# Fitting a minibinder to a bacterial single-stranded DNA-binding protein

Target, single-stranded DNA-binding protein: MLNKVMMTGRLTSEPVLTTEDDMRYCKFGIAVEQPKRRGIDTVGTDNFNCIAVEDNARAVNYLYSKGKQITFVGSLRKDANDSAVIVVEELHFSNKFTVKADVETGQIF

Starting minibinder: SKEKLRELKEALERLARSETEEEFRRNVEEAKRAAEKLDEEYQGNAEYIRRAFKKKDFDEVKFLARLLIKVIESQ

Folding the sequences together gives this model.
């Protein structure tokens, strides 16, 4: 059955890579701007809960932080509380990225 | 330029196929040299990969190489 979501938005929370039962995942919120309405000076946002798993979770953790723009294709699912969650299936990247810095703590090269 | 970016992509592809520590070492250095012809963001990413190699985290090296390849391809 068809179940596809295509989204661009900004992360509302820091994506943290978590390992549980041999599965890696990354939960994050996304803010998506609503269409501009005539006569209204402000743009509203819709907030959604997202999850990425395995390689997508590692990629989100490496490339994204709170406030950064993210574009992806995914599917709309329900979590254990019967709340909507968007599952990341395919990330679409910018031209350039910087992997989050790893602090060198005196390791000899 | 597109030629310099293609050179980096090809170096990363070789890096992702590495099997021995010597192959990893050689291919990490090739990726670094290719990234030096590009801007600071690519140079930083290649340096991050090199640091993962120094920690002998070869799975991480391969993952990061494949990730950067995907970033390049989506351009």
């Amino acid at each position: 059955m068809l179940n596809k979501v295509m989204m661009t938005g900004r992360l509302t929370s820091e994506p943290v890579l978590t390992t549980e039962d041999d599965m890696r995942y990354c939960k994050f919120g996304i803010a998506v701007e609503q269409p501009k309405r005539r006569g209204i000076d402000t743009v509203g946002t819709d907030n959604f809960n997202c999850i990425a798993v395995e390689d997508n979770a590692r990629a989100v953790n490496y490339l994204y932080s709170k406030g950064k723009q993210i574009t992806f294709v995914g599917s709309l699912r329900k979590d254990a509380n019967d709340s909507a969650v968007i599952v990341v299936e395919e990330l679409h990247f910018s031209n350039k990225f910087t992997v989050k810095a790893d602090v060198e703590t005196g390791q000899i090269f | 330029s597109k030629e310099k970016l293609r050179e980096l992509k090809e170096a990363l592809e070789r890096l992702a196929r590495s099997e021995t520590e010597e192959e990893f070492r050689r291919n990490v250095e090739e990726a670094k040299r290719a990234a030096e012809k590009l801007d600071e963001e690519y140079q930083g990413n290649a340096e991050y990969i090199r640091r993962a190699f120094k920690k002998k985290d070869f799975d991480e090296v391969k993952f990061l190489a494949r990730l950067l390849i995907k970033v390049i391809e989506s351009q």

The site spans a target helix bearing Asp55, Arg58, Ala59, Tyr62 and Leu63, and a loop bearing Phe93, Lys96 and Phe97. The binder meets it mainly through helices 3 and 4. Every structure and verdict on binding here is computed, not measured.

All mutations are in the binder. Each design is made from and compared with the parent sequence, the best so far, and only improvements are carried forward.

## Helices 3 and 4 and their flanking loops

Problem: Is the design with Phe63 to Leu and Gln75 to Asn a poorer binder than the parent sequence?

Solution: Yes, it is predicted to be far poorer. Phe63 lies against target Asp55, Arg58 and Tyr62, while Gln75 hydrogen-bonds to the backbone of target Asn95. With both shortened, no reliable complex emerges, and neither mutation can be singled out.

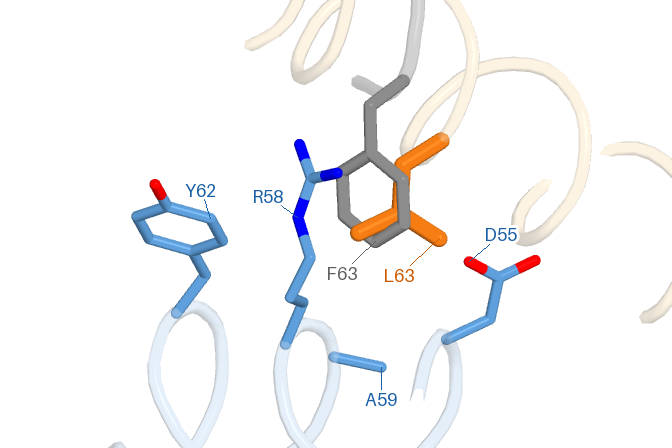
Phe63 to Leu beside target Asp55, Arg58, Ala59 and Tyr62, with the old side chain gray, the new orange and target residues blue. Only one of the repeated predictions is pictured each time, with dashes for its possible hydrogen bonds; the text goes by what most predictions agree on, which may be fewer bonds.

Problem: True or false: Asn45 to Leu with Arg51 to Lys would boost affinity.

Solution: True, predicted affinity rises sharply, and both join the parent sequence. In helix 3, Asn45 hydrogen-bonds to the target backbone at Phe97 and Val99; Leu45 instead nestles against target Leu63 and Phe97. The binder shifts, losing salt bridges from Arg51 to target Glu104 and from Asp39 to target Lys96. Burying nonpolar surface may outweigh those losses, though neither mutation is tested alone.

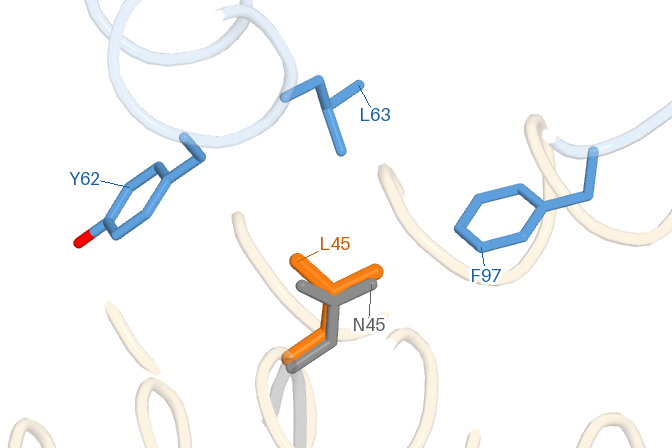
Asn45 to Leu beside target Tyr62, Leu63 and Phe97.

Problem: Is Gln75 to Ser an upgrade?

Solution: No, it models as more of a sidegrade. The terminal glutamine now only grazes target Ser94, Asn95 and Phe97, and serine just brushes Asn95, so little seems to be at stake.

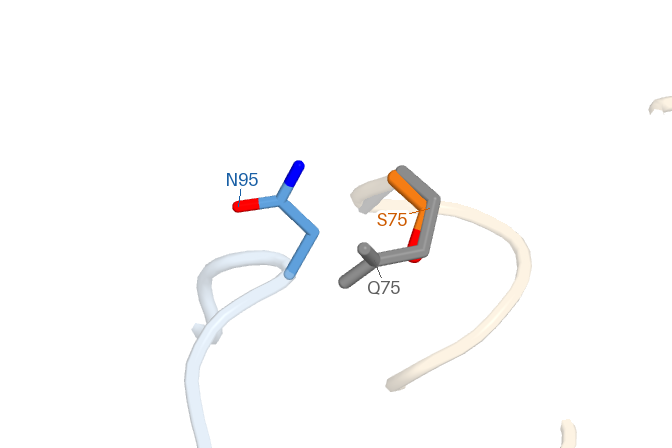
Gln75 to Ser beside target Asn95.

Problem: Before Glu41 to His and Leu67 to Trp go on the order sheet, do they hurt binding?

Solution: Yes, predicted binding suffers badly. Loop residue Glu41 rests on target Phe97, and helix 4's Leu67 fits among target Ala59, Leu63 and Phe93. The new design has no dependable placement. Tryptophan may be too bulky, although histidine could share the blame.

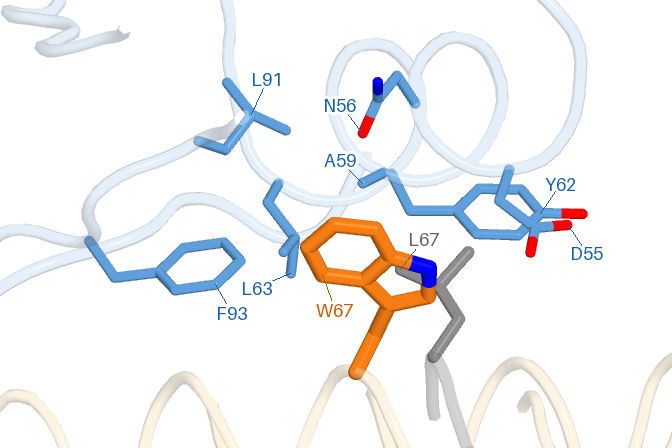
Leu67 to Trp among target Ala59, Tyr62, Leu63 and Phe93.

Problem: Should Tyr42 to Pro with Glu60 to Gln enter the affinity-maturation round?

Solution: No; the pair is predicted to undermine binding severely. Glu60, in helix 4, forms salt bridges with target Arg24 and Arg58 and a hydrogen bond with target Tyr62. Neutral glutamine manages only a hydrogen bond to Arg58. In the binder's loop, proline loses a faint contact with target Phe97. Lost charge and a stiffer loop could both matter.

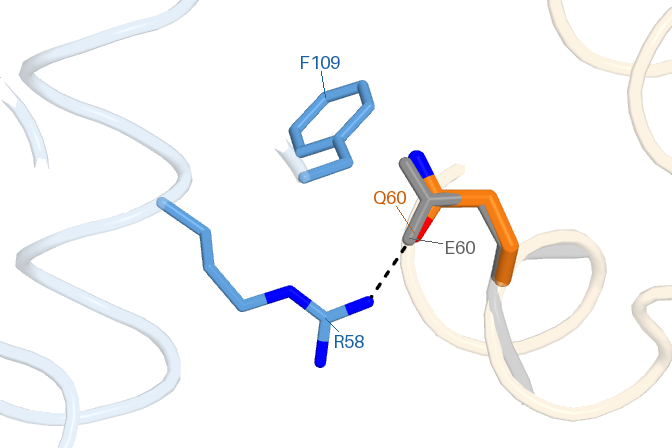
Glu60 to Gln with target Arg58 and Phe109.

## Around target Tyr62 and Phe93

Problem: What happens to binding when the binder carries Leu64 to Met?

Solution: Modelled binding deteriorates sharply. Both side chains reach target Tyr62 from helix 4, but the binder shifts and its Phe63 leaves target Ala59. Branched leucine may seat the helix better than flexible methionine.

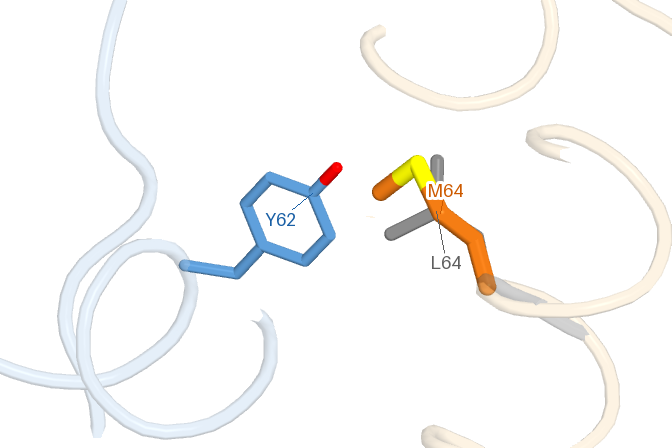
Leu64 to Met beside target Tyr62.

Problem: Is the design with Leu64 to Gly and Ile69 to Val a poorer binder?

Solution: Yes, far poorer by prediction. Glycine scarcely reaches target Tyr62, and position 69 makes no lasting target contact either way. The binder moves, separating Glu60 from target Tyr62 and Leu45 from target Leu63. New contacts through binder Tyr48 and Lys55 apparently cannot compensate, and glycine may also loosen the helix.

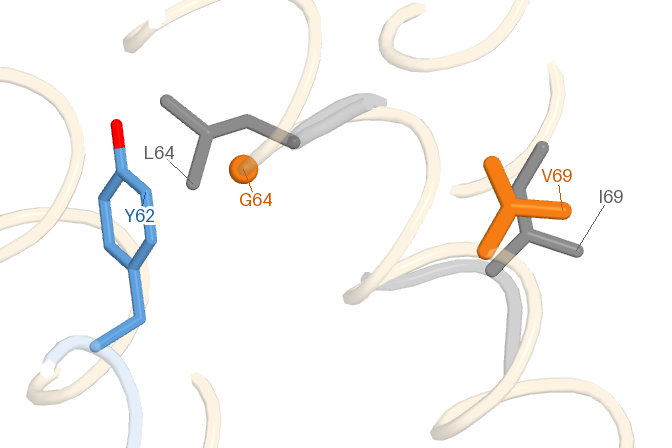
Leu64 to Gly and Ile69 to Val with target Tyr62.

Problem: True or false: Ser74 to Leu would boost affinity.

Solution: False; predicted affinity goes down. Either residue touches target Phe93 from the end of helix 4, and binder Leu67 even gains contact with target Tyr62. The contacts do not explain the decline.

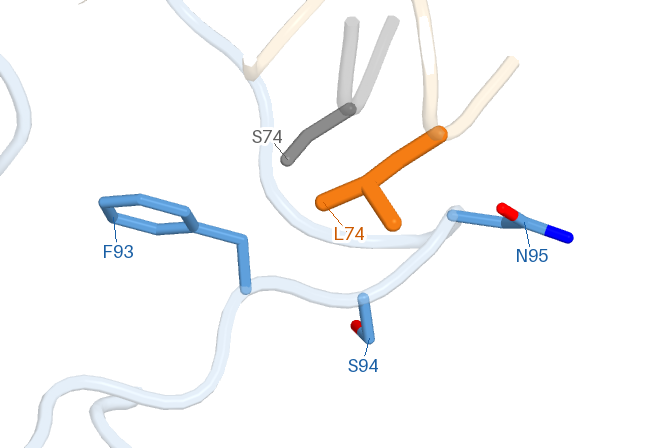
Ser74 to Leu beside target Phe93, Ser94 and Asn95.

Problem: Is Tyr48 to Phe with Leu64 to Phe an upgrade?

Solution: No, a large predicted downgrade. Both positions still meet target Tyr62, and helix 3's Phe48 adds target Leu63. However, binder Leu45, Glu60 and Phe63 lose their packing against target Leu63, Tyr62 and Ala59, respectively. The new rings may fit at their neighbours' expense.

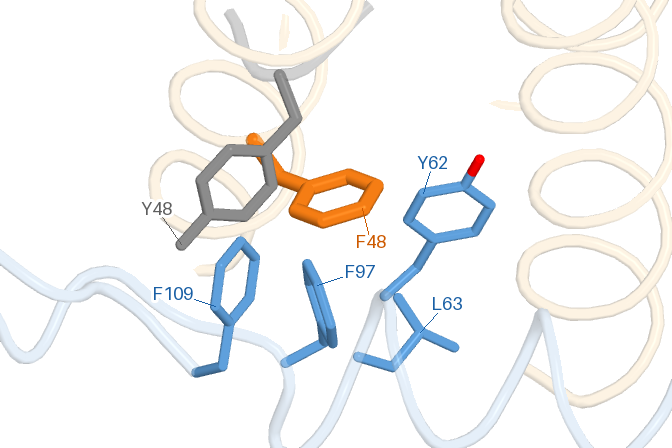
Tyr48 to Phe with target Tyr62, Leu63, Phe97 and Phe109.

## From the target loop to the target helix

Problem: Before Gly44 to Glu is ordered, does it hurt binding?

Solution: No, it is predicted to help, and it joins the parent sequence. Glycine has no stable target contact, whereas glutamate reaches target Val99. The added packing may help, as may glutamate's greater preference for a helix, here helix 3.

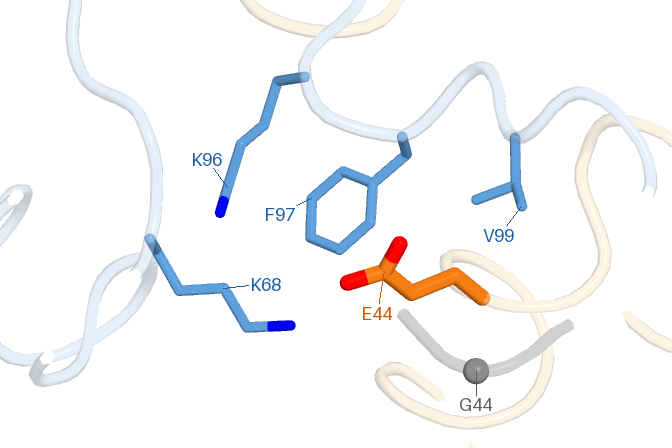
Gly44 to Glu with target Lys68, Lys96, Phe97 and Val99.

Problem: Should Lys2 to Arg with Leu64 to Tyr go into affinity maturation?

Solution: No; computed binding is much weaker. Lys2, in helix 1, does not engage the target, while Leu64 leans on target Tyr62. The mutated binder finds no convincing pose. Location makes position 64 the likelier cause.

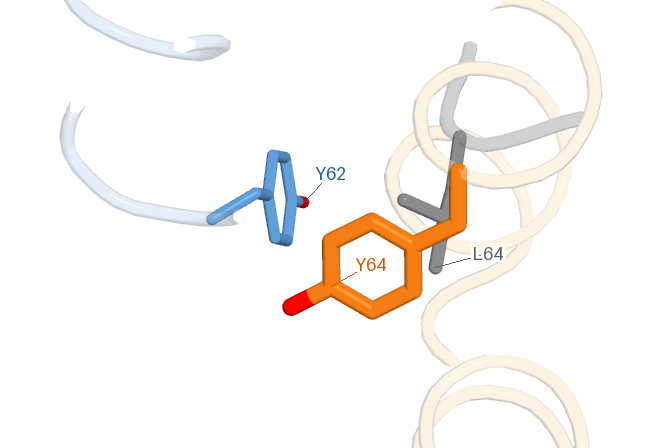
Leu64 to Tyr, laid onto the earlier pose beside target Tyr62.

Problem: What happens to binding with Leu64 to Tyr alone?

Solution: Predicted binding deteriorates greatly. Tyrosine still touches target Tyr62, but the binder shifts, and its Glu60 and Phe63 lose their hold on that residue. In this parent sequence, the larger ring seems hard to accommodate.

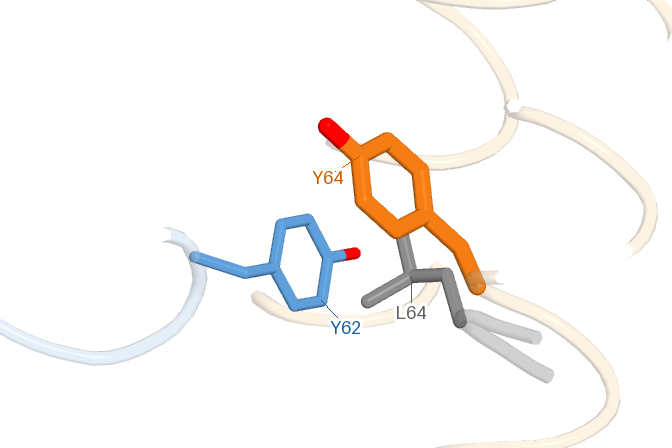
Leu64 to Tyr beside target Tyr62.

Problem: Is the design with Glu60 to Tyr and Phe63 to Tyr a poorer binder?

Solution: Yes, it is computed to be much poorer. Glu60 hydrogen-bonds to target Tyr62, and Phe63 covers target Asp55, Arg58 and Tyr62. With two tyrosines, no trustworthy arrangement appears, perhaps through crowding or lost negative charge.

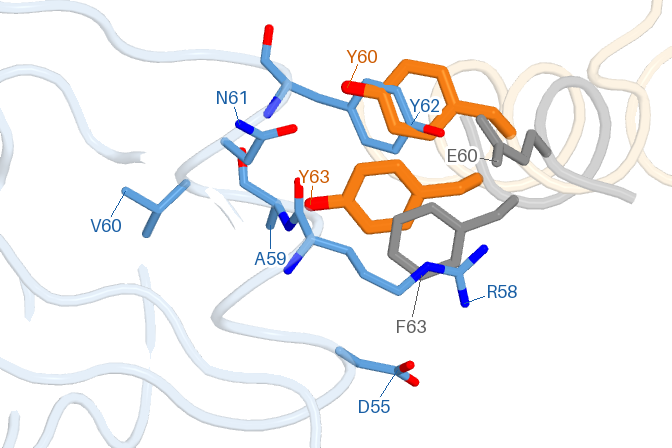
Glu60 to Tyr and Phe63 to Tyr, laid onto the earlier pose near target Asp55, Arg58 and Tyr62.

Problem: True or false: Glu40 to Asp with Phe63 to Ile would boost affinity.

Solution: False; expected affinity falls steeply. Loop residue Glu40 has no regular target partner, whereas Phe63 lies along the target helix. The new complex is too uncertain to read, but isoleucine may be a poor substitute for a flat ring.

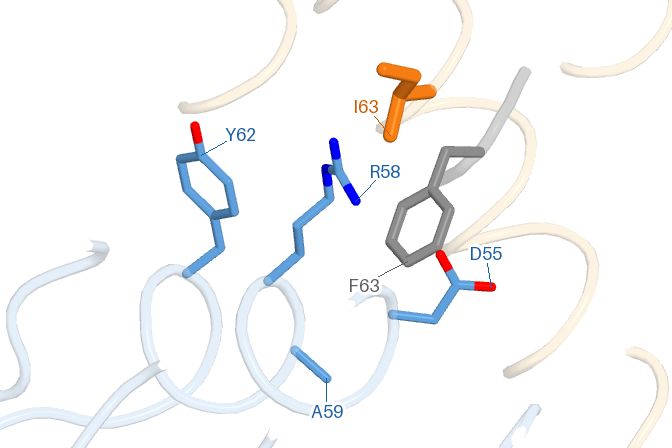
Phe63 to Ile beside target Asp55, Arg58, Ala59 and Tyr62.

Problem: Is Ala52 to Leu with Leu64 to Tyr an upgrade?

Solution: Yes, a predicted upgrade, and both join the parent sequence. Position 52 in helix 3, previously out of contact, gains a backbone hydrogen bond with target Tyr62. Tyr64 reaches target Arg58 as well as Tyr62. Binder Glu44 gains a salt bridge to target Lys96, and Tyr48 gains hydrogen bonds to target Tyr62 and Leu63, although binder Glu60 and Phe63 again release Tyr62.

Tyr64 alone fares badly in the same background, so Leu52 makes the difference, perhaps by reseating helix 3. Leu52 alone is untested.

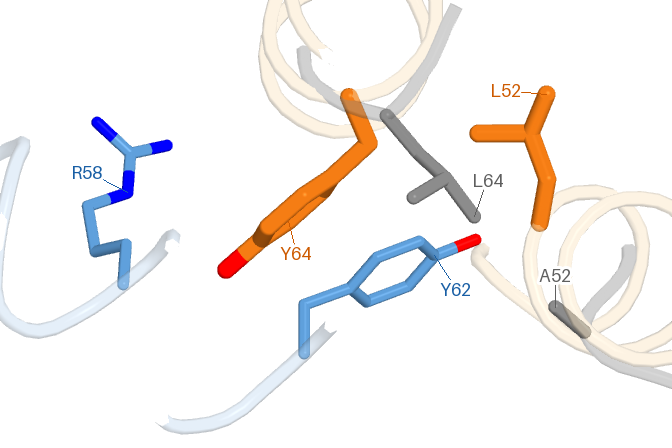
Ala52 to Leu and Leu64 to Tyr with target Arg58 and Tyr62.

Problem: Before Tyr42 to Gln and Phe63 to Leu are ordered, do they hurt binding?

Solution: Yes, modelled binding suffers heavily. Gln42 gives up tyrosine's contact with target Phe97, and binder Leu63 keeps target Arg58 but loses Asp55. Binder Glu60 also loses its salt bridge to target Arg24. Either missing ring could be responsible.

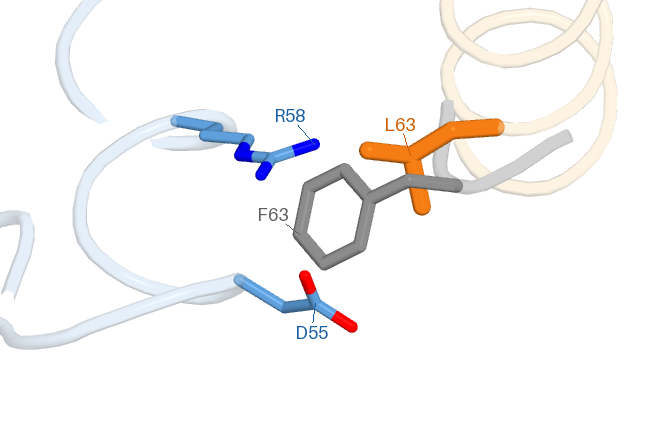
Phe63 to Leu beside target Asp55 and Arg58.

## The whole interface

The best design, predicted to bind far better than the start, carries Gly44 to Glu, Asn45 to Leu, Arg51 to Lys, Ala52 to Leu and Leu64 to Tyr.

Its sequence: SKEKLRELKEALERLARSETEEEFRRNVEEAKRAAEKLDEEYQELAEYIRKLFKKKDFDEVKFYARLLIKVIESQ

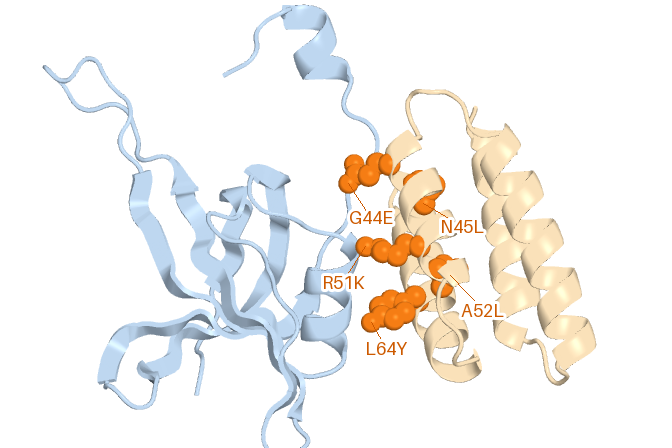
The final complex, with the target pale blue, the binder pale orange and side chains that differ from the start as orange spheres.

The predictions favor nonpolar side chains at binder Leu45, Leu67 and Val71, which together cover target Leu63, Phe93 and Phe97. They favor surrounding target Tyr62 with binder Tyr48, Lys51, Leu52 and Tyr64, and keeping the Phe63 ring against target Asp55 and Arg58. Acidic residues suit the flanks: binder Glu44 pairs with target Lys68 and Lys96, and Glu60 with target Arg24 and Arg58.

They disfavor replacing binder Tyr42, Glu60 or Phe63, or enlarging Leu67, though that evidence comes from paired mutations. Leucine at 74 is also disfavored, while serine at 75 changes little. Position 64 depends on its context: leucine beats every replacement tried while position 52 is alanine, and tyrosine is favored only alongside Leu52.